The nanobody in this story covers a largely hydrophobic patch formed by several helices and the loops beside them. That surface belongs to a pentatricopeptide repeat-containing protein from flowering plants, possibly just one domain of it. All the structures and binding effects here are computed, and none is measured.

The target: MDYHLNKGDMKSVVYCVDRGMKKGKSHARIWLPPPNVVKSIMQYFEDKKDVNGAEKFIEVLKTVQPELPTEVFEALIRTYAASGKTSPGMRLRLKMENATVNEATEKLLDQVCAE

The starting nanobody: QVQLQESGGGLVQAGGSLRLSCAASGGTSDIYLMAWFRQAPGKAREFAAGIEWDTGSTDYEDSVKGRFTISRDNAKNTMYLQMNSLKPEDTAVYYCAAGEAYPFIIFKIEAIYKYWGKGTQVTVSS

Folding the sequences together gives this model.
């Protein structure tokens, strides 16, 4: 099943901004997804063990939301761990994002940060 | 507040066709995607078909692909589901759902749909 973002990730973000401008000022507010929607999308990628999808979603989300909740990075780390993929720079990334993950997620970081 | 009203459900023999409609009213300027979900007896509600309102871009669950066609009429704020070659396993309550624009769309995630109809029953007899 294809995602809209997979067919044109930056164009999808630009399209949403363009639609907002065509339909009026209220669309700028609609572009900030509620926390429960963000959580559901991150859970979807975690369930699929889809690190690439999760990373692409975070990239898009940062274009409209400069600071992401710590829960987003916790879900990302769980997705890495579940997929068996690694991100050696994850500890530095969390520091740069000012994210302090919970104890359960912290336990995964040795695995996720492996070379 | 957006209100969704489904219609077109009913009883049909296997191999038959039905066309469902979902009329949206109220503050419909907030609607950027719509979808049909269905819930068979004793099963979790599942995605069937979705459409992005402005572009007409669509997606379908594998079990209905080729048999169901989702469409929309933006002037009437109405979404349709043409269901052909119906099977007994298509028996379910069909729900209309509508959601706001997000920078990332995955049609089958229920959380992206803010507004839901009450559902319409579709029964396919053998």
């Amino acid at each position: 099943m294809d995602y809209h973002l997979n067919k044109g990730d930056m164009k999808s973000v630009v399209y949403c901004v363009d639609r907002g401008m065509k339909k009026g000022k209220s669309h700028a507010r609609i572009w900030l997804p509620p926390p429960n929607v963000v959580k559901s999308i991150m859970q979807y990628f975690e369930d699929k063990k889809d690190v690439n999808g999760a990373e692409k979603f975070i990239e898009v989300l940062k274009t409209v939301q400069p600071e992401l909740p710590t829960e987003v990075f916790e879900a990302l780390i769980r997705t890495y761990a579940a997929s068996g993929k690694t991100s050696p720079g994850m500890r530095l990334r969390l520091k740069m994002e000012n994210a302090t993950v919970n104890e359960a997620t912290e336990k995964l970081l040795d695995q996720v940060c492996a070379e | 507040q957006v209100q969704l009203q489904e219609s077109g459900g009913g009883l049909v023999q296997a191999g038959g066709s039905l066309r469902l409609s979902c009329a949206a009213s109220g503050g419909t300027s907030d609607i950027y995607l719509m979808a049909w979900f269905r819930q068979a007896p004793g099963k979790a509600r599942e995605f069937a078909a979705g459409i992005e309102w402005d572009t007409g871009s669509t997606d379908y669950e594998d079990s209905v692909k080729g048999r169901f066609t989702i469409s929309r009429d933006n002037a009437k704020n109405t979404m349709y589901l043409q269901m052909n070659s119906l099977k007994p396993e298509d028996t379910a309550v069909y729900y209309c759902a509508a959601g706001e624009a997000y920078p990332f769309i995955i049609f089958k995630i229920e959380a992206i749909y803010k507004y839901w109809g009450k559902g319409t029953q579709v029964t396919v007899s053998s």

Numbering runs sequentially along each chain, with no antibody scheme. Each step makes replacements in the best design so far, called the reference. At the outset, the binder's CDR3 loop supplies most of the contact, with some help from CDR1 and CDR2.

Does F104Y+I106M leave the binder binding better or worse than the reference? Worse, by prediction. Binder Phe104 rests against target Leu5, Phe45 and Phe57, and binder Ile106 against target Tyr3, Tyr44 and Phe45. A new hydroxyl and a more flexible chain may suit those oily surroundings poorly, but the variant has no reliable pose to inspect.

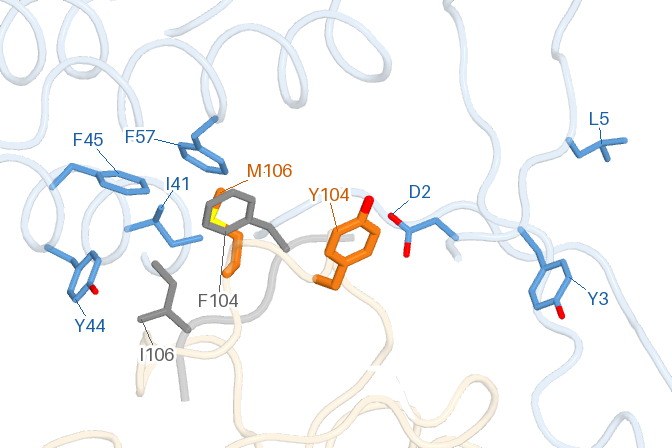
F104Y+I106M near target Leu5, Tyr44, Phe45 and Phe57, with old side chains gray, new ones orange and target residues blue. These views use one predicted model apiece and draw its polar contacts as dashes; the text follows the consensus of the predictions, so the two can differ.

Would F104L+I109L bind less well than the reference? Yes, it is predicted to. Leucine gives up the ring at binder position 104 and moves the branch point at 109, where isoleucine meets target Ser40, Ile41 and Tyr44. Shape may matter as well as hydrophobicity, though the variant cannot be placed with confidence.

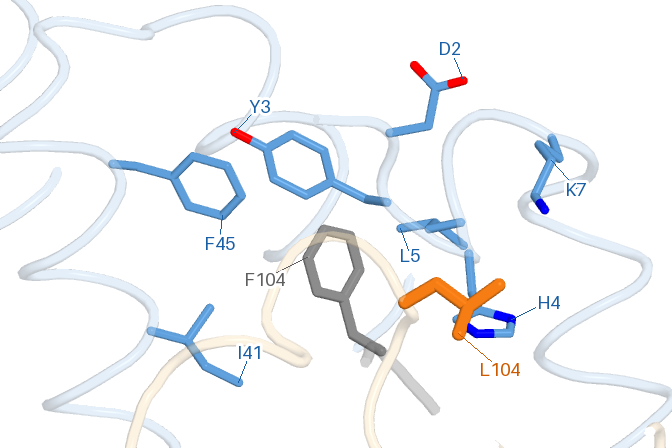
F104L, overlaid on the earlier pose, near target Leu5, Ile41 and Phe45.

How would binding shift with P103E+I105T? It would likely weaken. In this CDR3 pair, Pro103 touches target Val60 and Ile105 touches target His4. The pose becomes uncertain, and putting a charge beside the nonpolar valine is one plausible cost.

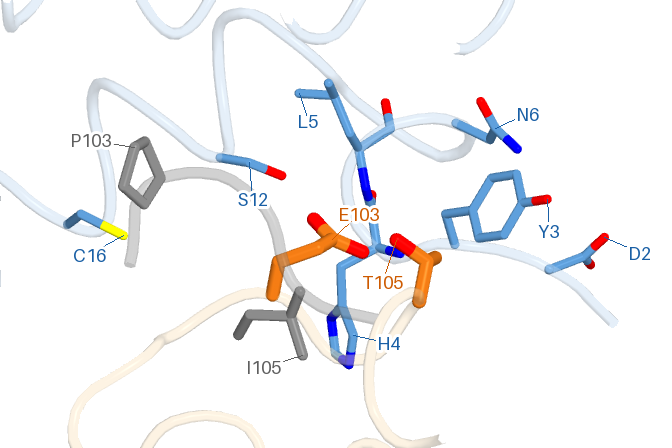
P103E+I105T, overlaid on the earlier pose, near target His4, Leu5 and Asn6.

Is S29N+K108Y expected to keep, gain or lose binding? It is likely to lose some. Binder Ser29 only grazes target His27, while binder Lys108 lies along target Tyr44. No trustworthy pose emerges, so the cause stays open.

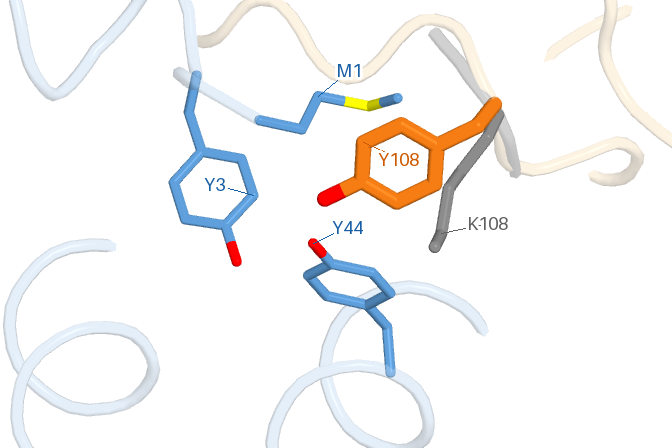
K108Y, overlaid on the earlier pose, near target Met1, Tyr3 and Tyr44.

What is the expected affinity change for D30N+Y102R? A decrease. Binder Asp30 has no consistent partner, but binder Tyr102 leans on target Pro33 and Pro34. Aromatic rings pair well with prolines, and arginine may be a poor substitute, although the variant's placement is too uncertain to confirm it.

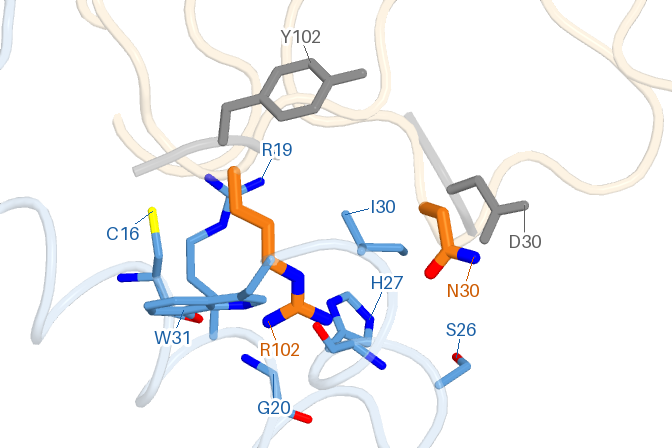
D30N+Y102R, overlaid on the earlier pose, near target Arg19, His27 and Trp31.

Can D59K+I106Y out-bind the reference? No, it is predicted to fall short. The charge reversal affects a CDR2 residue that just brushes target Asp2, while tyrosine at binder position 106 could crowd the target's aromatic rings. Again there is no dependable pose, and the starting design remains the reference.

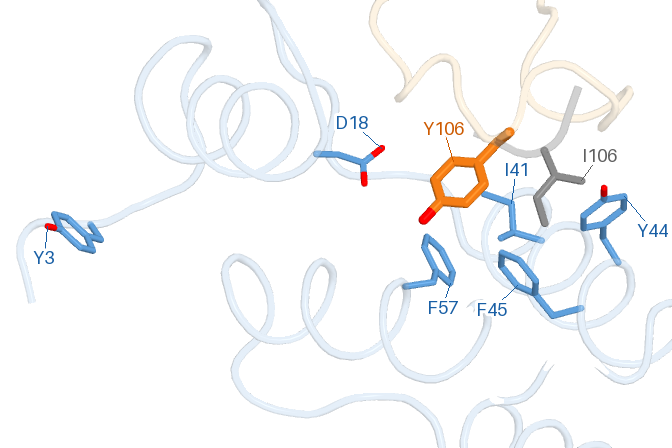
I106Y near target Tyr3, Tyr44 and Phe45.

Is binding better or worse with P103V+I112M? Better, by prediction, and both replacements enter the reference. Where binder Pro103 touched only target Val60, valine reaches Trp31, Val60 and Val64 and forms a backbone hydrogen bond with Trp31. Unlike proline, valine has a backbone NH to offer, which may help.

At binder position 112, methionine skims target Val37 and Ile41, where isoleucine skimmed only Val37. The pose shifts, bringing binder Ile106 against target Ile41 and ending the packing of binder Tyr32 and Asp54 against target Arg19. The gain belongs to the pair.

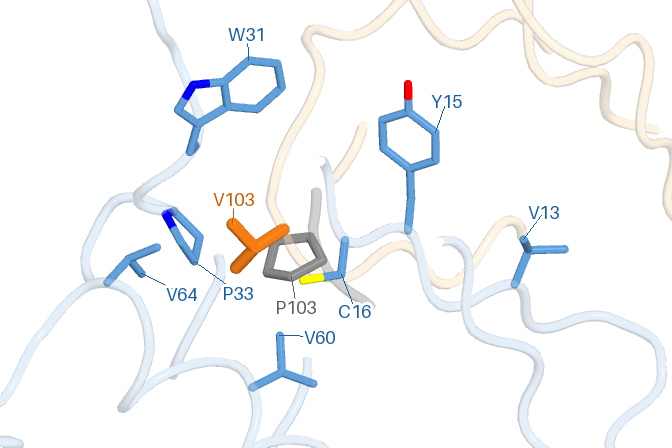
P103V near target Trp31, Pro33, Val60 and Val64.

Would E100Y+K108R bind less well than this reference? No, it is predicted to bind better, and it becomes the reference. Binder Glu100 hardly reached target Ile30, whereas tyrosine settles against target Trp31. Binder Lys108 lay on target Tyr44, close to the like charge of target Lys48; arginine only brushes Tyr44, perhaps easing that repulsion.

As the pose moves, target Trp31 gains a backbone hydrogen bond with binder Ala101 and contact with binder Tyr102, while losing its packing with binder Val103. Binder Met112 also closes on target Ile41.

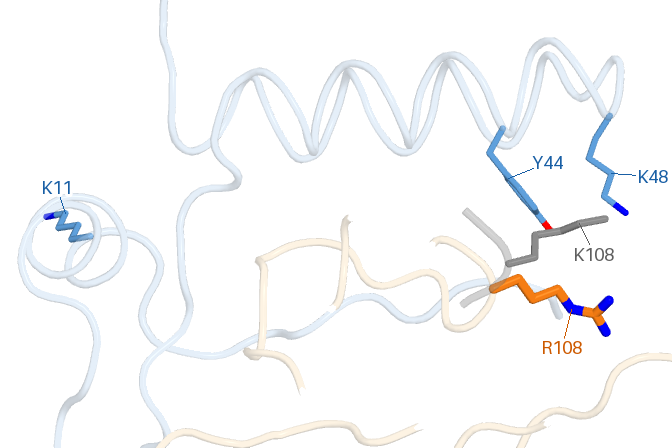
K108R near target Lys11, Tyr44 and Lys48.

How would binding respond to I31Y+Y102I? It would likely weaken sharply. Binder Ile31 is marginal, just touching target Met21. Binder Tyr102, however, spans target Trp31, Pro33, Pro34 and Val37, with a backbone hydrogen bond to Asn6. Isoleucine probably cannot cover so broad a surface, but without a reliable pose the other replacement remains a suspect too.

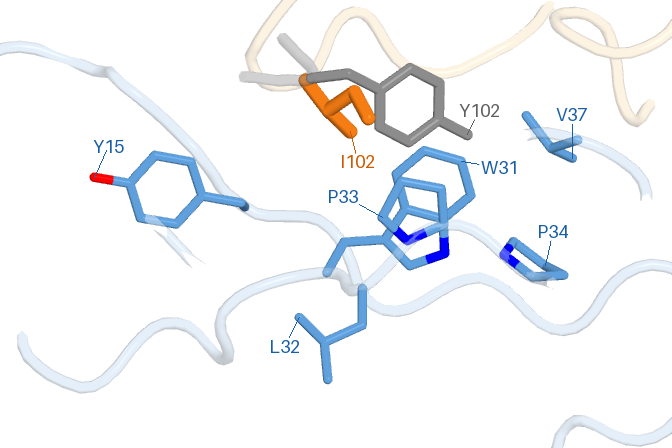
Y102I near target Trp31, Pro33, Pro34 and Val37.

Should we expect Y100E+V103A to keep, gain or lose binding? It is likely to lose a great deal. Returning binder position 100 to glutamate removes its contact with target Trp31. Alanine at 103 keeps the backbone bond to Trp31 but loses valine's bond to target Asn6 and its packing against Ile30, Pro33 and Val60. The pose shifts and binder Ala101 loses its bond to Trp31, so several losses probably add up.

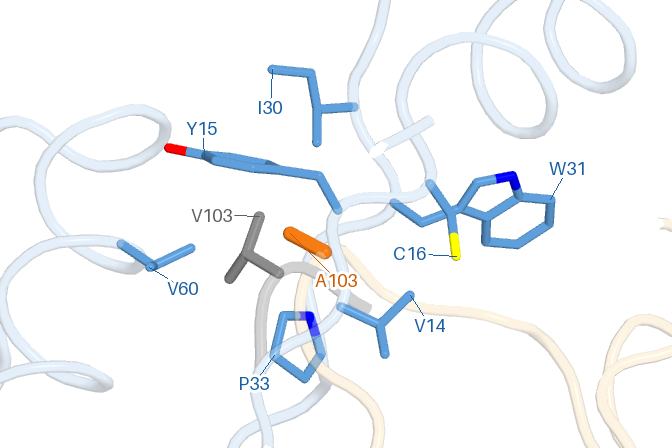
V103A near target Ile30, Trp31, Pro33 and Val60.

What affinity change is expected for D30F+I109L? None to speak of, so the reference stays. In a shifted pose, binder position 30 trades a salt bridge with target Arg29 for ring contact with target Trp31, possibly an even exchange. Leucine at binder position 109 meets the same target Ser40, Ile41 and Tyr44 as isoleucine. That tolerance hints that F104L was the costlier half of the earlier leucine pair.

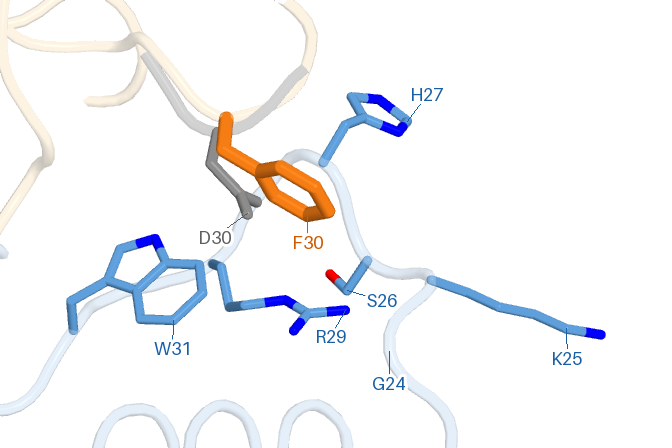
D30F near target Arg29 and Trp31, with the old binder overlaid on the new pose.

Can V103I+I105Y out-bind the reference? Yes, it is predicted to, and both replacements are carried forward. Binder Ile103 keeps the backbone bond to target Trp31 and rests against Val60 and Val64, giving up valine's contacts with Asn6, Ile30 and Pro33. Binder position 105 loses a backbone bond to target His4, and its tyrosine only grazes Asn6.

The pose shifts, and binder Ala101 loses its bond to target Trp31. Isoleucine may fit the two target valines more snugly, but the contacts alone do not explain the gain.

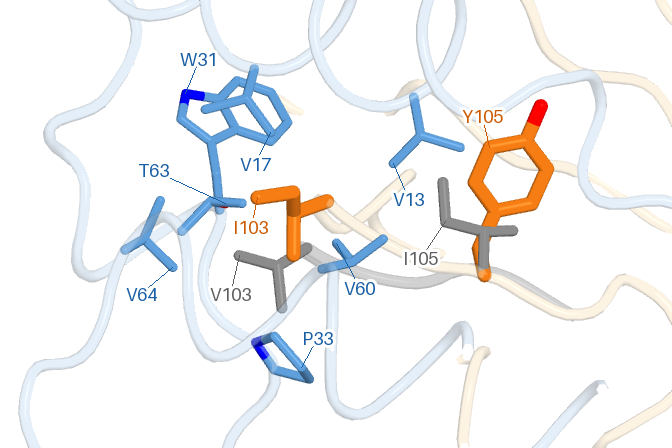
V103I+I105Y near target Trp31, Val60, Thr63 and Val64, with the old binder overlaid on the new pose.

Does the S29W+Y102F variant hold the target more tightly or more loosely than the reference does? More loosely, by prediction. Binder position 29 stays peripheral, brushing target Lys23 instead of Lys25. Phenylalanine at binder position 102 keeps tyrosine's contacts with target Trp31, Leu32, Pro33, Pro34 and Val37, and adds Ile30. These contacts do not account for the decline, which could involve the missing hydroxyl or the bulky tryptophan.

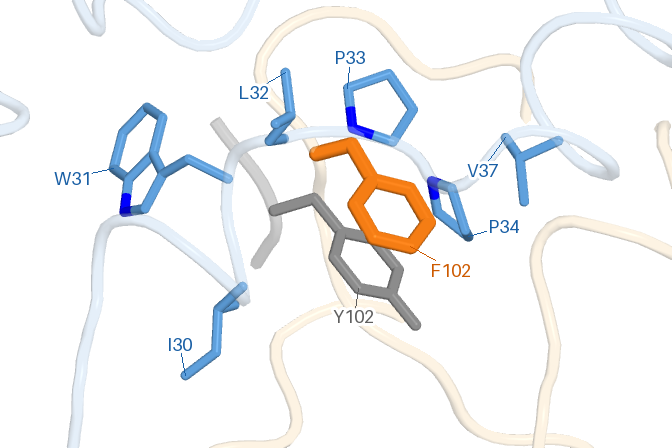
Y102F near target Trp31, Leu32, Pro33, Pro34 and Val37.

Would E52R+I103T bind less well than the reference? Yes, it is predicted to. Arginine gives the previously unengaged binder position 52 a hydrogen bond to target Asn6, and binder Asp30 picks up contact with target Trp31. Binder Thr103 makes backbone bonds to target Asn6 and Trp31, but lies against Met10 and Ile30 instead of Val60 and Val64. The extra hydrogen bonds apparently fail to compensate for leaving those valines.

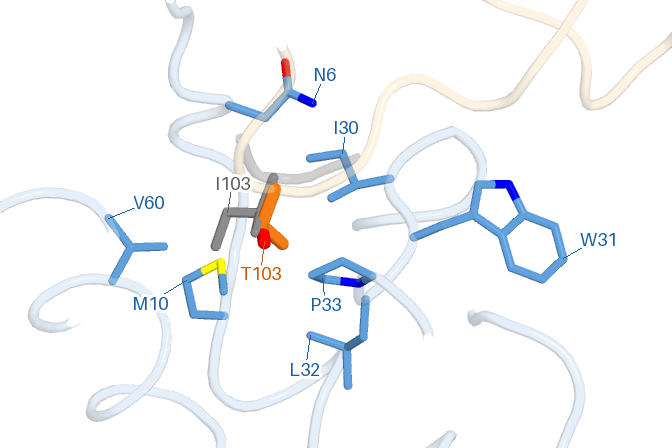
I103T near target Asn6, Met10, Ile30 and Trp31, with the old binder overlaid on the new pose.

How would binding shift with Y32D+Y105T? It would likely weaken. In an altered pose, binder position 32 exchanges ring contact with target Trp31 for a salt bridge to target Arg19. Binder Thr105 meets target Tyr15, where tyrosine grazed Asn6. Losing an aromatic partner for Trp31 may be the cost, though neither replacement is tested alone.

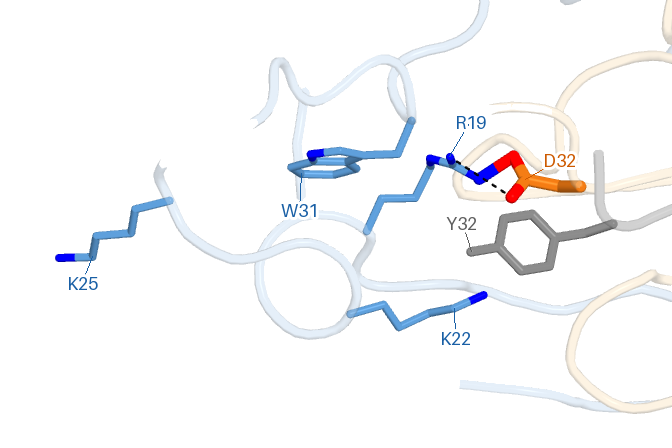
Y32D near target Arg19, Lys22, Lys25 and Trp31.

Is T58I+I103A expected to keep, gain or lose binding? It is likely to lose some. Binder position 58 has no lasting target contact with either side chain. The pose shifts, and binder Ala103 makes backbone bonds to target Asn6 and Trp31 but no longer reaches Val60 or Val64. As with threonine, backbone bonding seems unable to replace that hydrophobic contact.

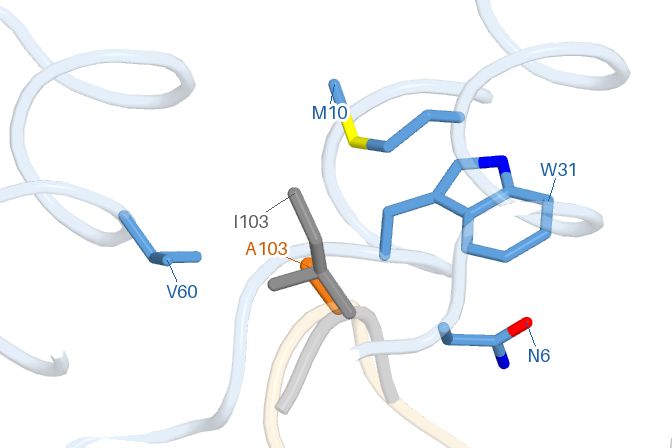
I103A near target Asn6, Trp31 and Val60, with the old binder overlaid on the new pose.

The best design overall is the reference that emerges from V103I+I105Y. It carries E100Y+P103I+I105Y+K108R+I112M relative to the start, all in CDR3, and is predicted to bind far better, with a confidently modelled interface.

Its sequence: QVQLQESGGGLVQAGGSLRLSCAASGGTSDIYLMAWFRQAPGKAREFAAGIEWDTGSTDYEDSVKGRFTISRDNAKNTMYLQMNSLKPEDTAVYYCAAGYAYIFYIFRIEAMYKYWGKGTQVTVSS

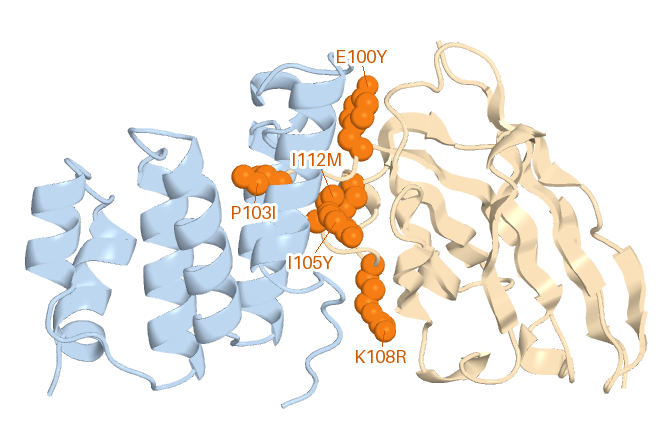
The whole final complex, with the target pale blue, the binder pale orange and side chains that differ from the start as orange spheres.

For this target, the predictions favor a hydrophobic CDR3 anchored by a backbone hydrogen bond to target Trp31. Binder position 103 supplies that bond and does best with a branched, nonpolar side chain, particularly isoleucine against target Val60 and Val64. Binder Tyr102 covers the target from Trp31 to Pro34, plus Val37, and Tyr32 in CDR1 adds another ring beside Trp31.

Binder Phe104 sits among target Leu5, Ile41, Phe45, Lys56, Phe57 and Val60, and binder Ile106 meets target Ile41, Tyr44 and Phe45. Every variant that replaces either is predicted to bind less well. Binder position 109 appears to accept isoleucine or leucine against target Ser40, Ile41 and Tyr44.

Because the replacements all come in pairs, these preferences are inferences. With that caution, the predictions argue against small, polar or charged side chains at binder position 103, against replacing Tyr102, and against giving up hydrophobic contact for an extra hydrogen bond or salt bridge.